Biochemist: The target is a putative plasmid stabilization protein from Nostocales: MWKVEYTKKFLKELADLPQDVQARIEPIVFQELESENPFDLGYLQKMKGYDDKYKIRVGDYRIGISIDKETQTLICQRVAHRKDIYRTFP

The starting nanobody is: QLQLVESGGGLVQAGGSMRLSCAASGTEPIVVAGWHRQAPGKQRELVAKIFIGGTNYDDSVKGRFTISRDNTKNTVYLQMNSLKVEDTAVYYCAAVFLGSNAGAYWGQGTQVTVSS

In silico complex, binder last:
Amino acid sequence: MWKVEYTKKFLKELADLPQDVQARIEPIVFQELESENPFDLGYLQKMKGYDDKYKIRVGDYRIGISIDKETQTLICQRVAHRKDIYRTFP
Amino acid sequence: QLQLVESGGGLVQAGGSMRLSCAASGTEPIVVAGWHRQAPGKQRELVAKIFIGGTNYDDSVKGRFTISRDNTKNTVYLQMNSLKVEDTAVYYCAAVFLGSNAGAYWGQGTQVTVSS
């Protein structure tokens, strides 16, 4: 069973997004990722060159996620427009 | 220190109604909240979640239960109508706070018992 954690930075960035975008992202990160195997959901795309970094695409936005395999934890690190996200994540 | 305190549980006859409350002890805003329940010998299951963009309900409670929140009191509610014996469980509140660096915080739970 995988746990999901959220950084302060992620939560602040999410709260600053347009409300319609927040509404699309919230079910994914606060409900669907809390599953037995979130990698089977089809949302997580592994980032090239990293063993522990993933992204989720939601329209023009990206959610940056790191994993901790030892604790089986997904950490929602950042969320931003696709033009901005890769300046700060990974 | 962030804590969640549930209240409102107890004994109710089948067909009756009950309202659960979950008050956050700090001033940090709730970003998302939910109610879960656990019957004896069963796994904890999601009952309802409330997001900025809406609500989500387990199929077994749709049309009978309503989750809501009052941001001025930093409190989340679960209105339970048309209660069934099958709704008997310990109900837990869970919430993610804006200022958190961790996952959800959980309350200690409140017992709901539905008698026939």

Structural biologist: All structures and outcomes here are computed, with no experimental confirmation.

Biochemist: Numbering sequentially along each chain, does I to T at binder position 52 improve affinity?

Structural biologist: Yes, predicted affinity improves. In CDR2, isoleucine rests against target E26 and hydrogen-bonds to it through the backbone. Threonine keeps that bond and adds another through its hydroxyl, which probably suits the acidic partner better. T52 enters the running best.

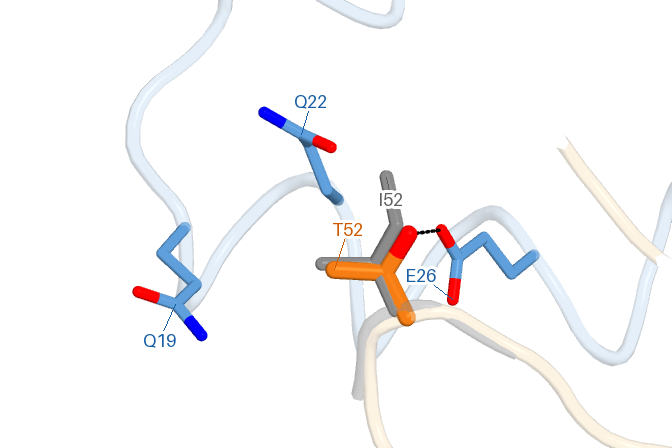
I to T at position 52, with the old side chain gray, the new orange, and target Q19, Q22 and E26 blue. Dashes in these pictures mark polar contacts in a single prediction; the description keeps to bonds found in a majority of the models.

Biochemist: Predict the consequence of S to E at position 100 for target engagement.

Structural biologist: Probably weaker engagement. This CDR3 serine grazes target Y6, T7, K8 and L11, whereas glutamate finds no stable partner. The binder shifts and CDR2 loses packing and backbone bonds to target E26, which may explain the drop. S100 stays.

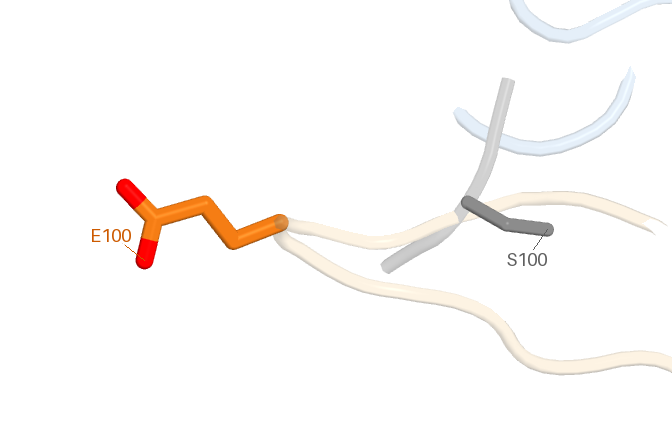
S to E at position 100, with the old binder overlaid on the new pose.

Biochemist: Characterise the effect of F to K at position 51.

Structural biologist: Very unfavourable: predicted binding suffers greatly. The CDR2 ring lies against E26, P27 and F30 on a target helix. With lysine, no reliable pose emerges, suggesting that a flexible, charged chain cannot replace that broad nonpolar surface.

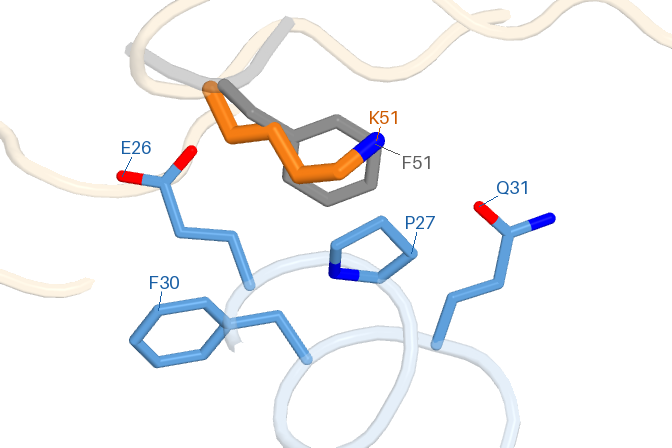
F to K at position 51, overlaid on the earlier pose beside target E26, P27, F30 and Q31.

Biochemist: Does N to M at position 56, with S to Y at position 100, improve affinity?

Structural biologist: No, predicted affinity drops sharply. Binder N56 in CDR2 hydrogen-bonds to target Q31, which methionine is ill suited to do, while tyrosine adds bulk to CDR3. The variant's placement is uncertain, and neither substitution can be blamed individually. Neither is kept.

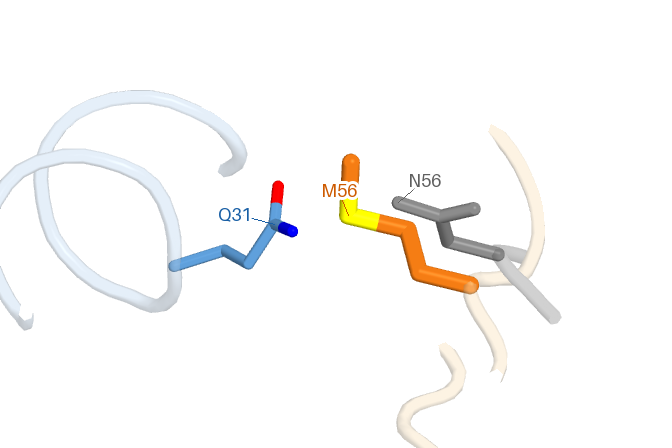
N to M at position 56, beside target Q31.

Biochemist: What does L to F at position 98 mean for engagement?

Structural biologist: Probably stronger engagement. Leucine in CDR3 leans on target L11, while phenylalanine reaches both L11 and K12. The larger ring plausibly covers more of this helix, including the nonpolar stem of the lysine. F98 joins the running best.

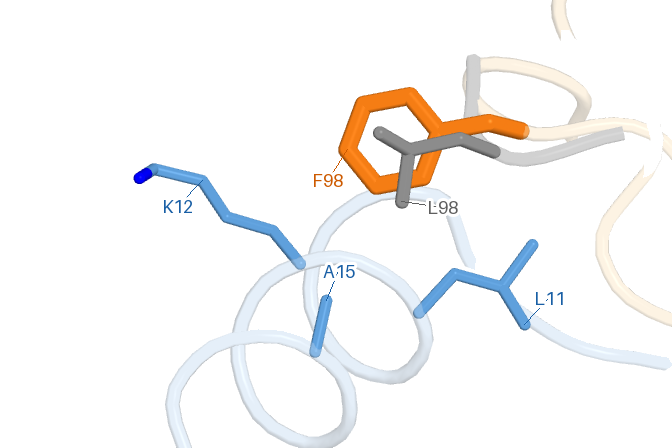
L to F at position 98, beside target L11, K12 and A15.

Biochemist: How does V to W at position 96 affect binding?

Structural biologist: Modelled binding suffers badly. This CDR3 valine nestles among target Y6, L11 and F30. Tryptophan yields no dependable pose, perhaps because it is too large for the space between them.

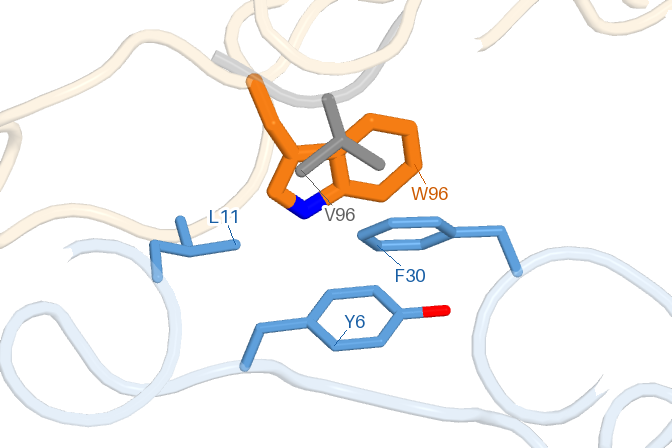
V to W at position 96, beside target Y6, L11 and F30.

Biochemist: Does G to H at position 103 improve affinity?

Structural biologist: No, predicted affinity falls steeply. Glycine in CDR3 skims target strand residues V4, E5 and Y6; histidine brushes only E5. Binder F98 gains contact with target A15, but binder N101 loses its bond to the target K8 backbone. The loop may settle less well, though these changes hardly explain so large a loss.

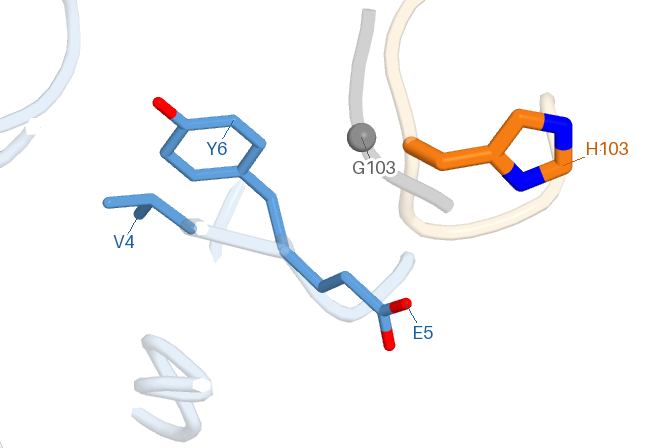
G to H at position 103, beside target V4, E5 and Y6.

Biochemist: Predict engagement after N to Y at position 101.

Structural biologist: Probably weaker. The CDR3 asparagine sits against target K8 and hydrogen-bonds to its backbone. Tyrosine holds no lasting contact, and binder V96 parts from target F30, so the ring may unsettle more than its own site.

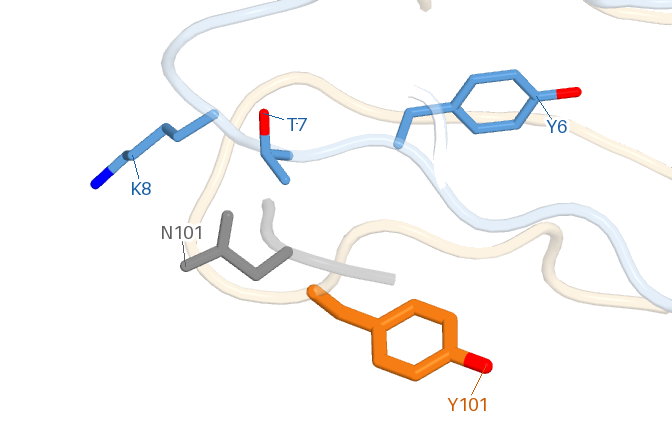
N to Y at position 101, beside target Y6, T7 and K8.

Biochemist: Characterise the trial pairing K to V at position 49 with F to V at position 97.

Structural biologist: Strongly unfavourable for predicted binding. Binder K49 in CDR2 bonds to the target F30 backbone and forms a salt bridge with target E34; valine merely grazes target Q31. CDR3 position 97 brushes target L11 either way, while binder F98 trades target K12 for A15. Losing the lysine's polar contacts is a plausible cause, but this trial doesn't isolate it.

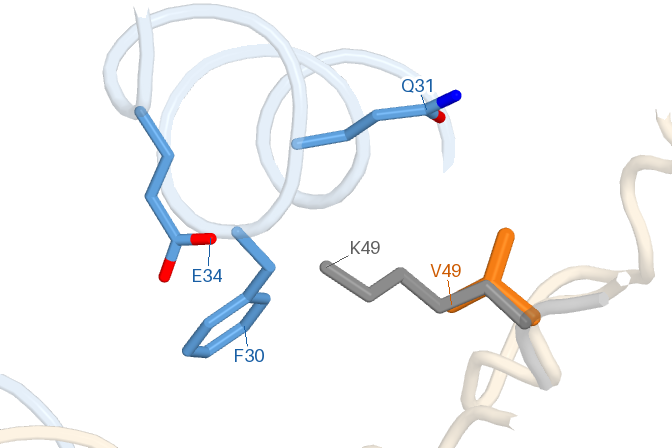
K to V at position 49, beside target F30, Q31 and E34.

Biochemist: Does affinity improve with N to T at position 56 and V to F at position 96?

Structural biologist: No, expected affinity is far lower. The original residues bond to target Q31 and fit among target Y6, L11 and F30, respectively, but the variant cannot be placed reliably. Crowding at 96 would agree with the tryptophan result, although threonine may contribute.

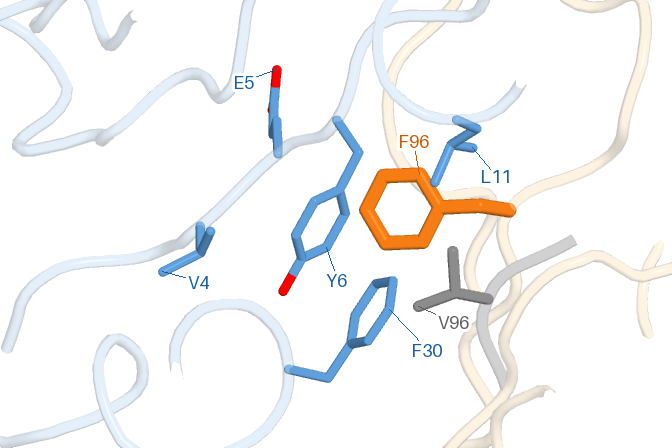
V to F at position 96, beside target V4, E5, Y6, L11 and F30.

Biochemist: What follows from P to R at position 29 with N to R at position 101?

Structural biologist: Probably weaker engagement. CDR1 position 29 has no consistent target contact either way. Arginine at 101 gives up the bond and packing with target K8 and only skims E5 and Y6, while binder V96 loses target F30. That resembles the tyrosine result, but removing proline could also matter. The running best still carries just T52 and F98 as substitutions.

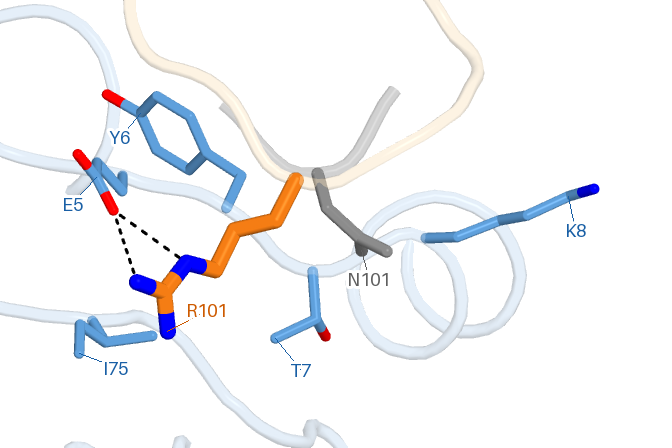
N to R at position 101, beside target E5, Y6, T7, K8 and I75.

Biochemist: Characterise the effect of G to I at position 99.

Structural biologist: Favourable: predicted binding improves. Both residues only graze target K8 and L11, with isoleucine also brushing Y6. Elsewhere, binder V31 gains target L11, binder F98 gains target K8, and binder N101 swaps its K8 bond for a backbone pairing with target Y6. Replacing flexible glycine may help indirectly by reshaping CDR3. I99 is carried forward.

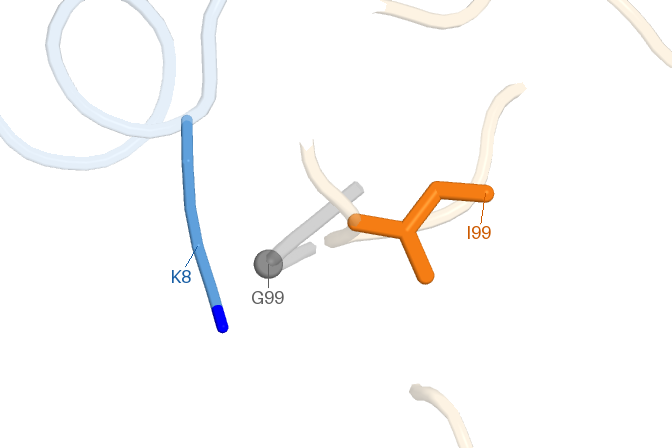
G to I at position 99, beside target K8.

Biochemist: Does I to V at position 99 improve affinity?

Structural biologist: No, predicted affinity is about steady. Valine keeps the light contacts with target Y6, K8 and L11 and also brushes T7. Both side chains branch near the backbone and may shape the loop similarly. I99 stays.

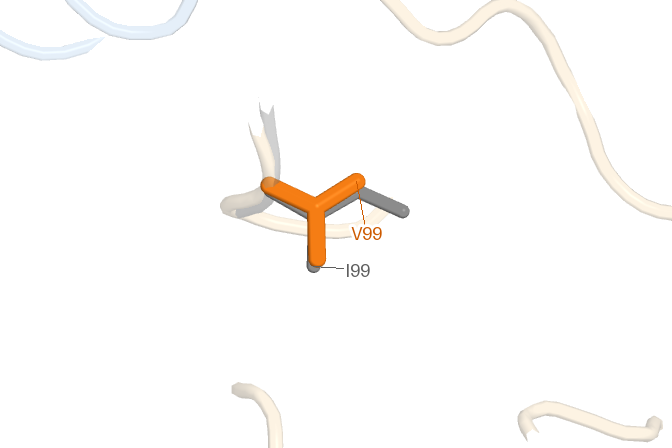
I to V at position 99.

Biochemist: Predict the consequence of V to F at position 32.

Structural biologist: Probably much weaker engagement. This CDR1 valine sits against target F30, and phenylalanine leaves the pose unresolved. The site likely lacks room for another ring.

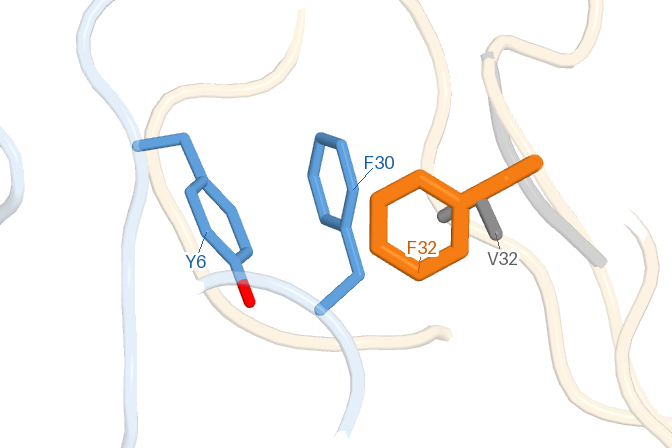
V to F at position 32, overlaid on the earlier pose beside target Y6 and F30.

Biochemist: How does N to S at position 56 affect binding?

Structural biologist: The effect is neutral: predicted binding is essentially unaltered. Serine preserves the hydrogen bond to target Q31, suggesting that either small polar residue serves. The running best keeps N56.

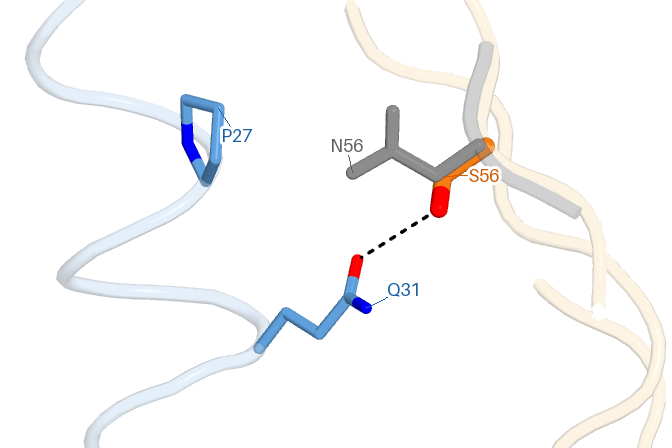
N to S at position 56, beside target P27 and Q31.

Biochemist: Does S to E at position 100, with G to R at position 103, improve affinity?

Structural biologist: Yes, predicted affinity rises. Glutamate settles against target K8, which serine only grazed, and their opposite charges may help. Arginine lightly touches target V4 and E5. Binder A102 gains packing with target Y6, while binder V96 loses target F30. Glutamate alone hurt earlier, but positions 98 and 99 have also changed since, so neither substitution gets sole credit. Both are kept.

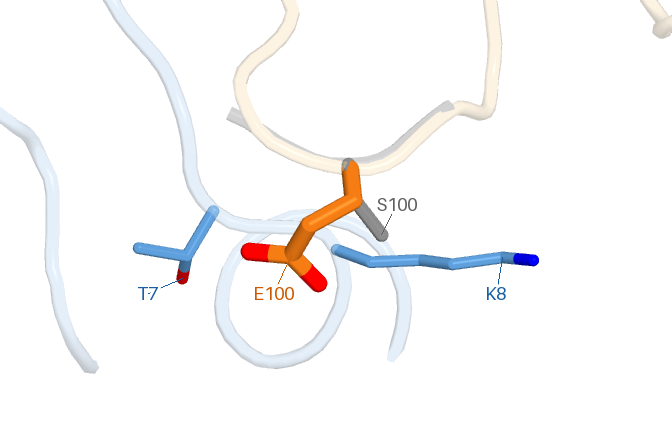
S to E at position 100, beside target T7 and K8.

Biochemist: Predict engagement for V to W at position 96 with N to Y at position 101.

Structural biologist: Probably far weaker. Tryptophan keeps target Y6, adds F30 and hydrogen-bonds to E34. Tyrosine replaces faint contacts with packing against target T7 and I75 and a backbone bond to Y6. Yet binder V31 in CDR1 loses target L11 and F30. The added bulk may push it away, at a cost the new contacts don't repay.

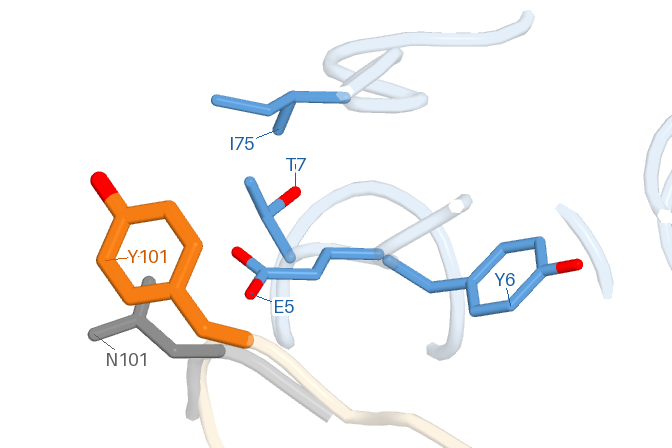
N to Y at position 101, beside target E5, Y6, T7 and I75.

Biochemist: Characterise F to Q at position 98 together with E to N at position 100.

Structural biologist: Very unfavourable: computed binding suffers heavily. Phenylalanine spans target K8, L11 and K12, whereas glutamine retains only L11. Asparagine stays against target K8 and bonds to its backbone, but lacks glutamate's charge. Binder framework residue L46 also loses target Q31. The missing ring, the missing charge or both could be responsible.

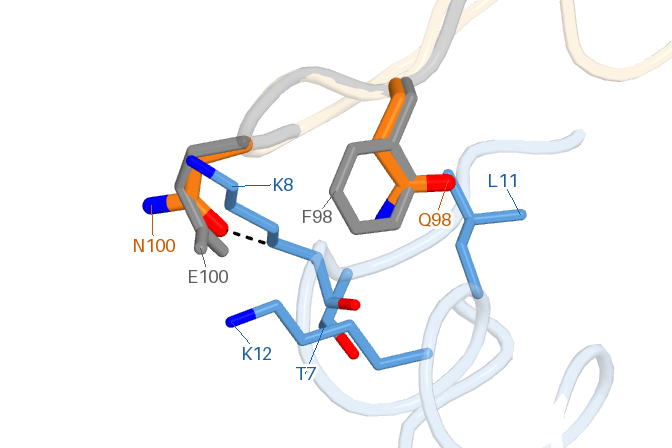
F to Q at position 98 and E to N at position 100, beside target T7, K8, L11 and K12.

Biochemist: Which design is best overall?

Structural biologist: The one carrying T52, F98, I99, E100 and R103. It is predicted to bind far better than the start, with a confidently modelled interface: QLQLVESGGGLVQAGGSMRLSCAASGTEPIVVAGWHRQAPGKQRELVAKIFTGGTNYDDSVKGRFTISRDNTKNTVYLQMNSLKVEDTAVYYCAAVFFIENARAYWGQGTQVTVSS

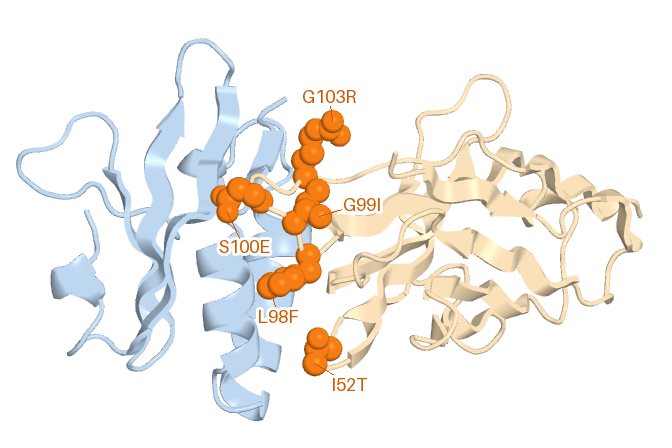
The final complex, with the target pale blue, the binder pale orange and side chains differing from the start as orange spheres.

Biochemist: What does this target want from a binder?

Structural biologist: The predictions favour nonpolar cover over target Y6, L11 and F30 and the adjoining helical surfaces, using phenylalanines at binder positions 51 and 98 and compact valines at 31, 32 and 96. Around that they favour polar partners: threonine at 52 for target E26, lysine at 49 for target E34, and asparagine or serine at 56 for target Q31. In CDR3, isoleucine or valine suits 99, while E100 and R103 are supported only together and in that setting.

They disfavour large rings at 32, 96 and 101, lysine at 51 and histidine at 103. Variants lacking K49 or replacing F98 with glutamine also fare poorly, though each carries another substitution. Extra contacts alone do not guarantee better predicted binding, especially when existing packing is lost.